Side-chain swaps in a nanobody against a VbhA domain protein

The target was an antitoxin VbhA domain-containing protein from Actinomycetes.

Target sequence: MAVSGDPEWAECYPDLFAELTIEQKWSVHNTIASNEMAGWEPTRGNVADLIALTRGAITLEEFVRRGREGLAAKQTSCDDHGCGVHL

Starting nanobody, numbered sequentially along the chain: QVQLQESGGGLVQPGGSLRLSCAASGFTSDPFFMSWVRQAPGEGREWVSDILWQLPLVFYADSVKGRFTIARDNVKNTLYLLMDSLKSDDTAVYYCARSRRMLRHNIGAADHWGQGTQVTVSS

This is the structural model for those sequences.
Amino acid sequence: MAVSGDPEWAECYPDLFAELTIEQKWSVHNTIASNEMAGWEPTRGNVADLIALTRGAITLEEFVRRGREGLAAKQTSCDDHGCGVHL
Amino acid sequence: QVQLQESGGGLVQPGGSLRLSCAASGFTSDPFFMSWVRQAPGEGREWVSDILWQLPLVFYADSVKGRFTIARDNVKNTLYLLMDSLKSDDTAVYYCARSRRMLRHNIGAADHWGQGTQVTVSS
């Protein structure tokens, strides 16, 4: 079976990837995969924000602000078990 | 004023490794990308990798994914490109760049460039 199709992340969040071309879907997927290897555990919101940045729908400042707020909230509210329920 | 200076290029055999550095100064608190872009002899410029400095997040061209690693040292304000499993196709001048946008699809978005460092992969 050698038929190309949607990448795994597009299948996880089909609504978020719905308007992307196949090339864009693979670009976003490969970006997530590269950062997962470095220890990144993206939330749905992180994936949505990355897609928005890639499409030019949000500014770089807004993307970083959302990323920092998510990180800060995680650091403030999480212990060993509280934030992992819906990862 | 942003200033960028690449180093670490050289001659290596296929399968070899190199680490490129880009010493940077003049950064502001605003978010930015740092990037590697390469230009082979007689070719146009090719985007290699972006890093969003502050988070960070990394982005790679398909041609280098799995072989190259972009990294930063936030204390020394230095960008790195760790190149492994080098091939003759990797021969190029490698440029460090800074921008407010990813260079992945828009190399013209770079607002500052280094002078480049030569990487030659030859048996």

All structures and effects on binding described here came from computation rather than measurement.

The first step made the swaps L55Y and F59Y in the nanobody's CDR2, and the design ranked worse. Neither it nor the starting nanobody could be placed reliably on the target, so no contacts explained the difference. The start remained the running best.

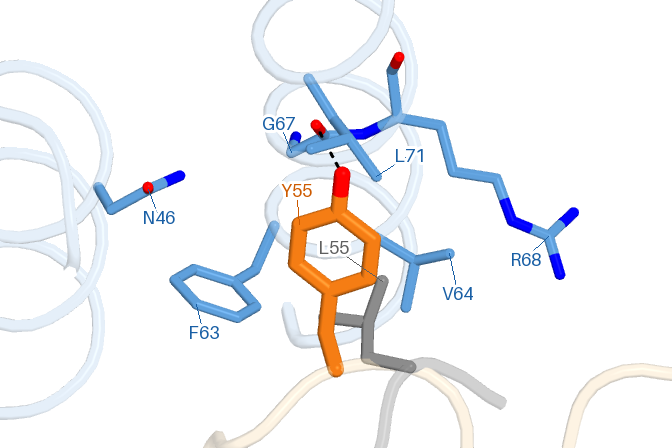
L55Y near target F63, V64 and G67, with the old side chain gray, the new one orange and target residues blue. The close-ups each come from a single predicted structure, whose polar contacts are dashed; the description keeps to bonds found in a majority of the models.

Next came L57M, also in CDR2, and predicted binding was stronger. The nanobody now had a well-defined position, with M57 against target T31, W40 and F63. Unbranched, flexible methionine may have fitted this partly aromatic patch more easily than leucine. This design became the running best.

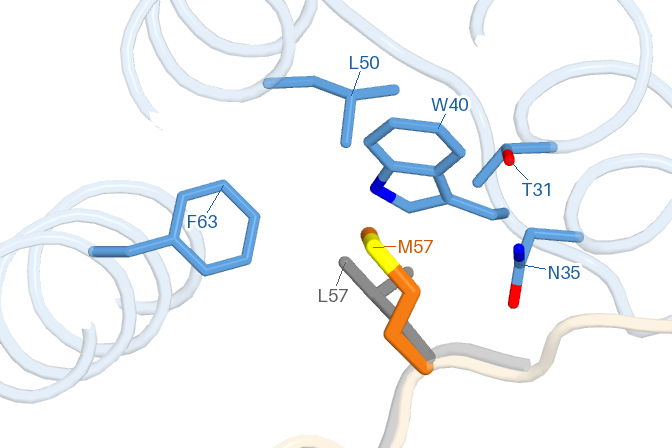
L57M among target T31, W40 and F63.

With V58L in CDR2 and R104T in CDR3, the design ranked better, and both swaps were kept. V58 had touched target S34, whereas L58 lay against target N35 and retained the backbone hydrogen bond to it. R104 had hydrogen-bonded to target S27, while T104 made no lasting contact. That bond appeared dispensable, but neither swap could be credited alone.

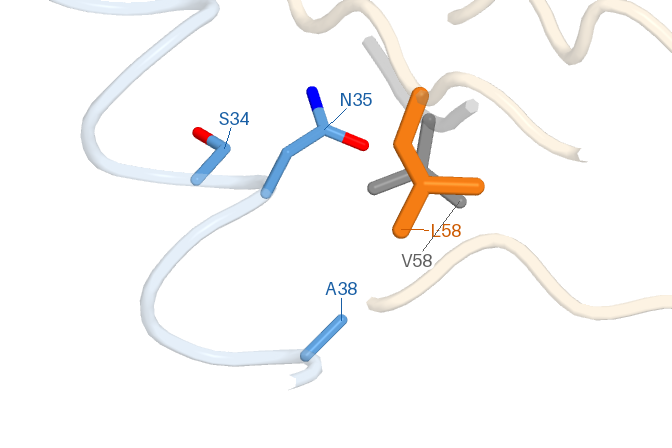
V58L beside target S34, N35 and A38.

The CDR2 pair L52F and L55Y made predicted binding far weaker and was dropped. L52 had rested on target L60, F63 and V64, and L55 on target F63, V64 and G67. Afterwards, no dependable complex emerged. The aromatic rings may have been too bulky for a helical surface that accommodated leucines.

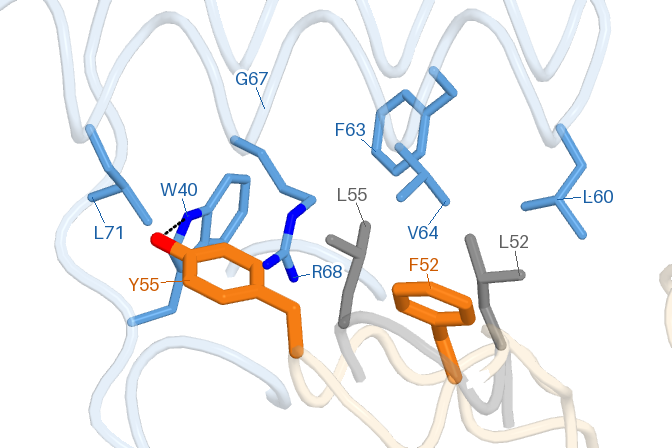
L52F and L55Y near target L60, F63, V64 and G67.

Swapping in P31E in CDR1 and L58E in CDR2 gave a design that ranked far worse than the running best. P31 had contacted target L60, E61 and V64, and L58 target N35, but the variant's placement was uncertain. A glutamate at 31 would plausibly be unwelcome beside nonpolar residues and the negative target E61, though its effect was not isolated.

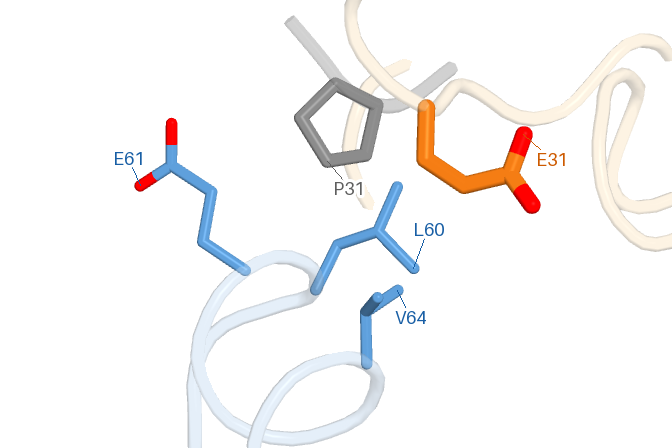
P31E beside target L60, E61 and V64.

The design carrying L55G and L58V was expected to be a far weaker binder and was set aside. It had no settled position on the target. Valine at 58 had supported a defined complex earlier, so the likelier cause was glycine, which removed the side chain covering target F63 and V64 and could also have loosened the loop.

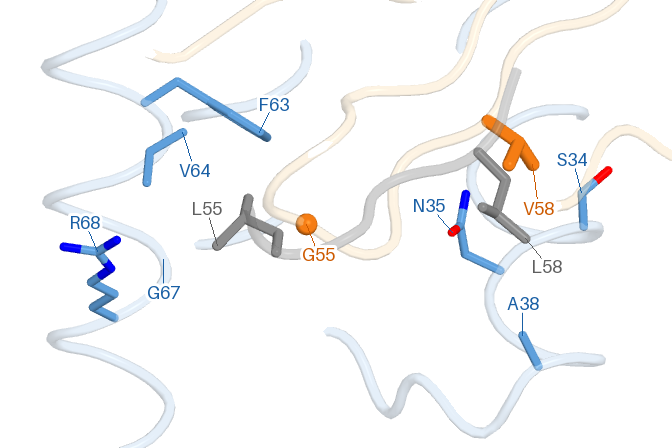
L55G and L58V with target S34, N35, F63 and V64.

A step combining L52I in CDR2 with M102L in CDR3 ranked better and became the running best. I52 kept the leucine's contacts with target L60 and F63 but gave up target V64, while L102 met target T54 as methionine had. Both sites stayed hydrophobic, and the contacts did not explain the gain.

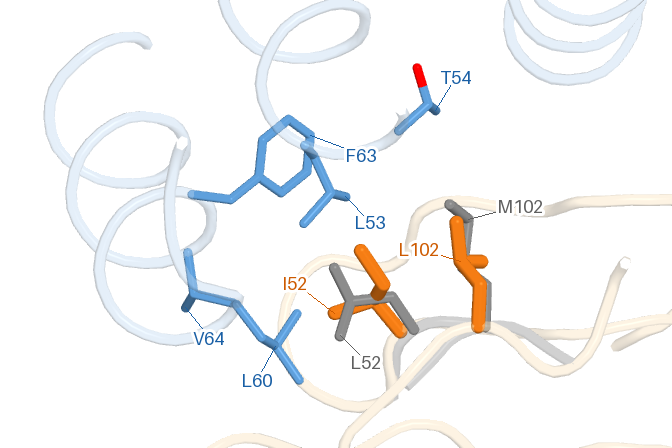
L52I and M102L with target T54, L60, F63 and V64.

After F33V in CDR1 and F59S in CDR2, predicted binding was far weaker, and neither was kept. V33 still touched target L60, but S59 held only target T31, losing the phenylalanine's reach to target L50. Elsewhere, binder M57 traded target N35 for T31, binder K65 stopped leaning on target N30, and binder Q54 gained a backbone hydrogen bond to target R68. Binder D30 also came near the like-charged target E61. Shrinking both aromatic side chains probably left less nonpolar surface buried.

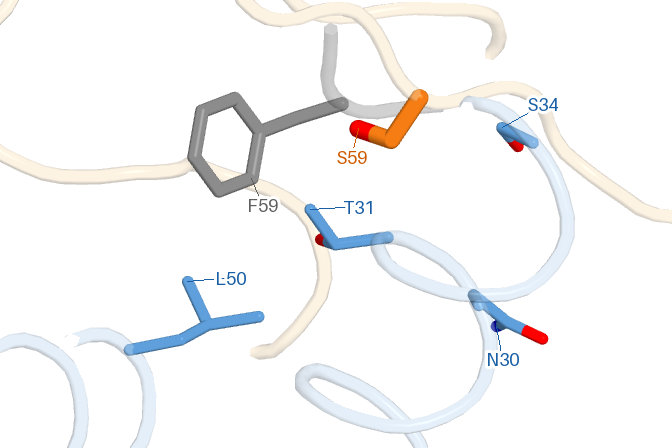
F59S near target T31 and L50.

The swaps L55V and L58P ranked far worse than the running best. P58 preserved the backbone hydrogen bond and contact with target N35. V55, however, only grazed target V64, where leucine had covered both F63 and V64. The shorter reach at 55 offered a plausible explanation, although proline might also have strained the loop.

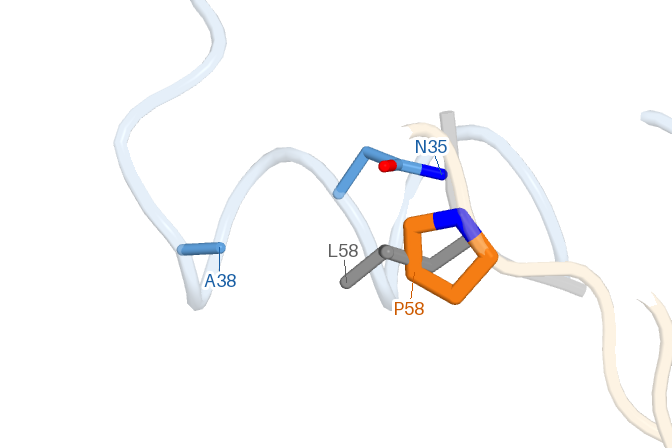
L58P beside target N35 and A38.

M57F together with L58V produced what was expected to be a stronger binder, the new running best. M57 had contacted target N35, W40 and F63; F57 kept N35 and W40, left F63, and reached T31 and L50. V58 retained only the backbone hydrogen bond to target N35, and binder D30 drew near target E61. The ring's fit seemed the likelier benefit, though the swaps were not separated.

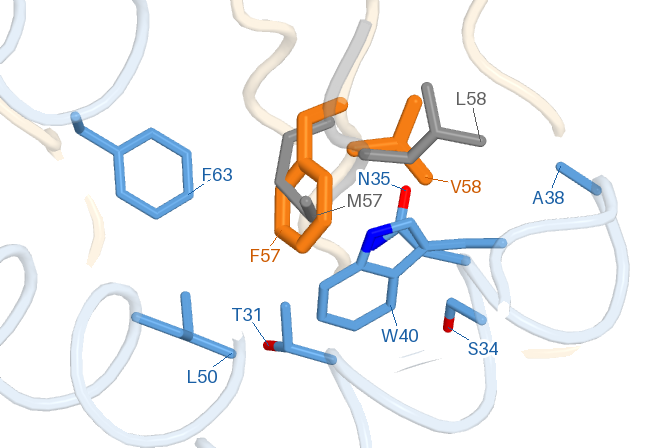
M57F and L58V among target T31, N35, W40 and L50.

With I52L and V58K, the design ranked far worse and was discarded. I52 had sat against target L60 and F63, and V58 had bonded to target N35, but the variant could not be docked with confidence. Since leucine at 52 had been tolerated earlier, suspicion fell on the charged lysine.

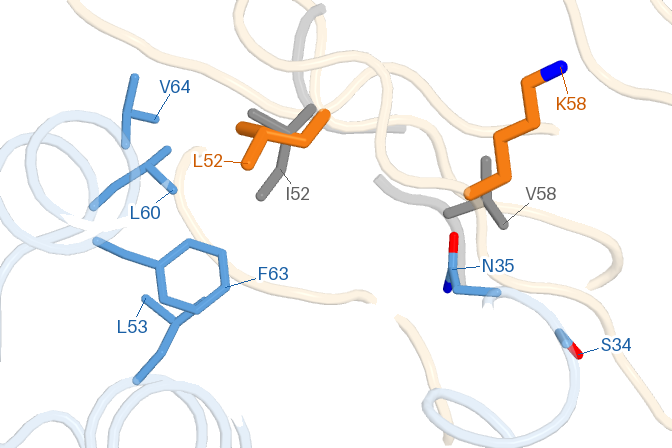
I52L and V58K with target N35, L60 and F63.

The next step paired D30I in CDR1 with V58W, and predicted binding was weaker. I30 replaced the like-charge approach to target E61 with a packing contact, while W58 kept the backbone hydrogen bond and lay across target N35 and A38. These seemingly helpful contacts did not account for the result. The running best was unchanged.

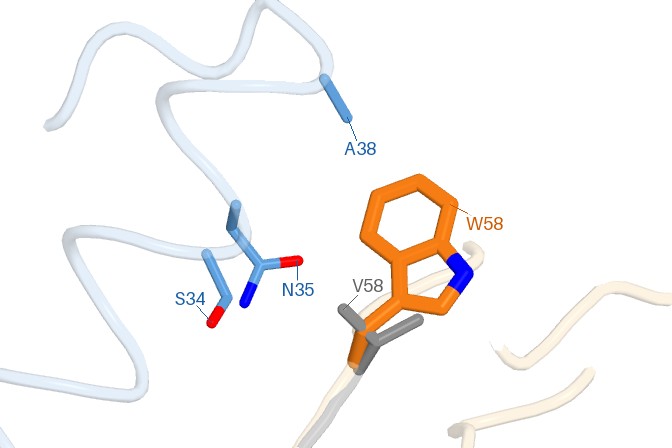
V58W beside target S34, N35 and A38.

F32L in CDR1, combined with F59H, ranked far worse and was not adopted. F32 had merely brushed target L60, whereas F59 had rested on target T31 and L50. The variant lacked a reliable binding position, perhaps because the more polar histidine was a poor partner for target L50.

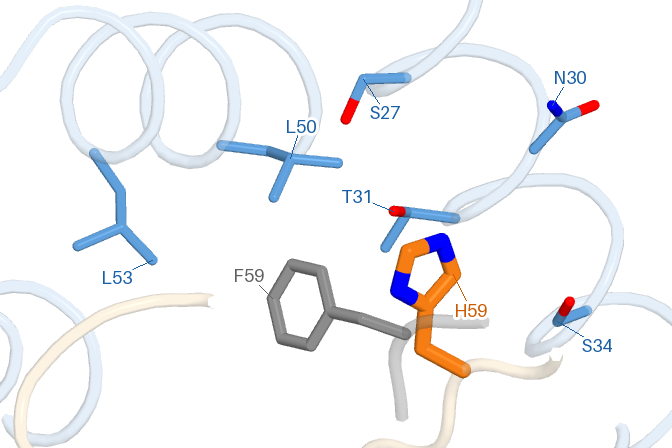
F59H near target T31, L50 and L53.

For F32Y with F57A, predicted binding was far weaker than for the running best, and no clear complex was modelled. Alanine removed the ring that had spanned target T31, N35, W40 and L50, probably leaving a gap. A contribution from the tyrosine could not be excluded.

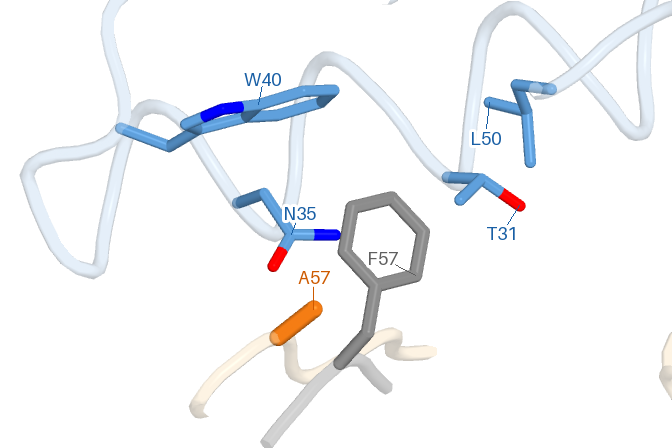
F57A among target T31, N35, W40 and L50.

F32Y was then paired with F57Q, and this design also ranked far worse and was dropped. Its placement was again uncertain. Glutamine offered more length than alanine, but its polar amide was presumably a poor substitute for a ring beside target W40 and L50. The shared F32Y swap left the blame unresolved.

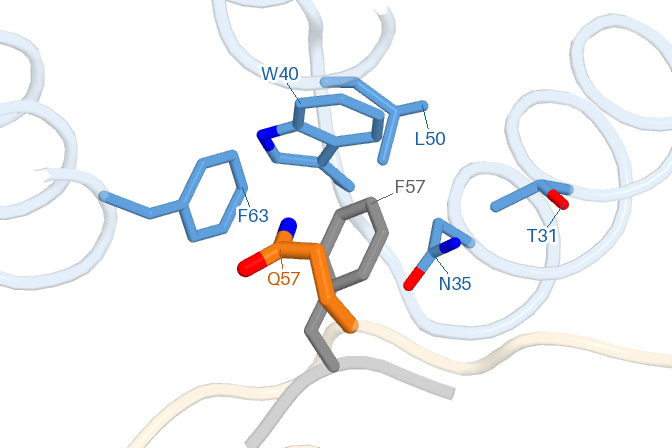
F57Q near target N35, W40 and L50.

F57W alone yielded a design expected to be a far weaker binder, so phenylalanine stayed. The defined contacts of F57 gave way to an unresolved complex. Being aromatic was evidently insufficient here, and the larger indole may not have fitted between target T31, W40 and L50.

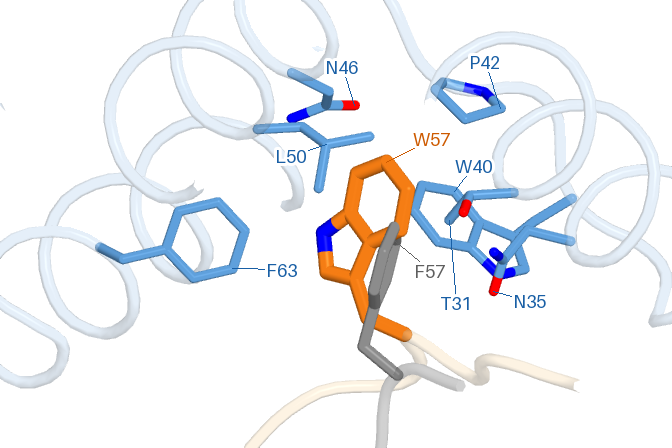
F57W with target T31, W40, P42 and L50.

With F33L in CDR1 and H105Y in CDR3, the design ranked about the same, and the running best stood. L33 touched target L60 as phenylalanine had. Y105 hydrogen-bonded to target S27, where histidine had made no persistent contact. Binder L102 also reached target L53, but binder K65 lost its hydrogen bond to target N30. The gains and losses may have cancelled.

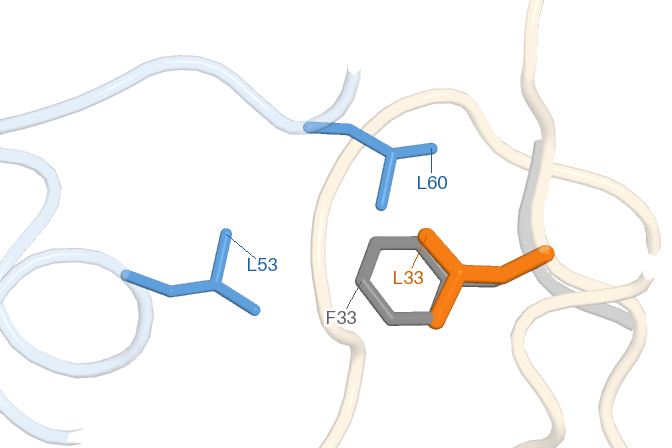
F33L beside target L53 and L60.

The single swap F57I ranked worse and was not kept. I57 held target N35 and W40 and picked up F63, but lost T31 and L50. Binder D30 no longer approached target E61, yet that apparently did not make up for the missing ring.

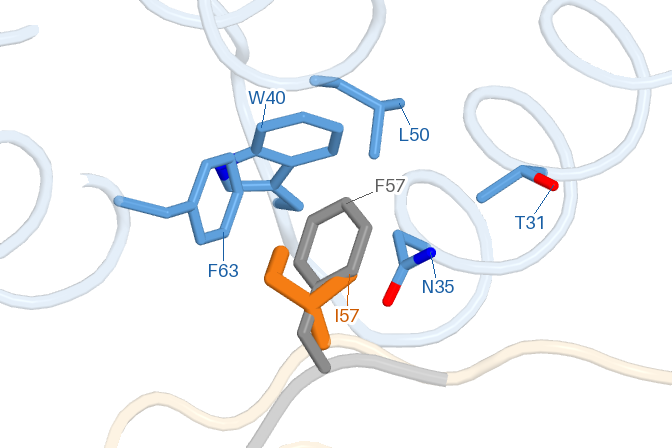
F57I among target T31, N35, W40, L50 and F63.

The overall best was the design that emerged from the M57F and L58V step. It ranked far better than the start and had a confidently predicted interface. Its net swaps were L52I, L57F, M102L and R104T, position 58 having returned to valine.

Final nanobody: QVQLQESGGGLVQPGGSLRLSCAASGFTSDPFFMSWVRQAPGEGREWVSDIIWQLPFVFYADSVKGRFTIARDNVKNTLYLLMDSLKSDDTAVYYCARSRRLLTHNIGAADHWGQGTQVTVSS

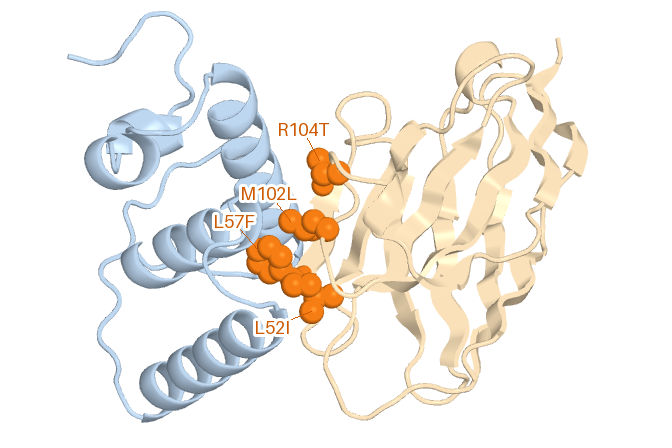
The final complex, with the target pale blue, the nanobody pale orange and side chains that differ from the start as orange spheres.

The predictions favored a hydrophobic CDR2 with closely matched side-chain sizes. At binder position 57, phenylalanine suited the patch around target T31, N35, W40 and L50 best, with isoleucine worse and tryptophan far worse. Medium aliphatic residues, I52 and L55, covered target L60, F63 and V64, and binder F59 supplied a nonpolar ring against target T31 and L50. Position 58 bonded to target N35 through its backbone, and the favored designs had valine or leucine there.

Around this core, binder P31, F33 and L102 added nonpolar contacts, with leucine apparently tolerated at 33, and binder R100 formed a salt bridge with target E61. In the nanobody's framework, Y60 met target S34, while D62 and K65 hydrogen-bonded to target N30.

The predictions disfavored designs with a smaller or aromatic residue at 55, a ring at 52, charge at 31 or 58, a tiny residue at 57, or a more polar one at 57 or 59, although these lessons came from paired swaps. They favored keeping the nonpolar core snug over simply adding bulk or contacts.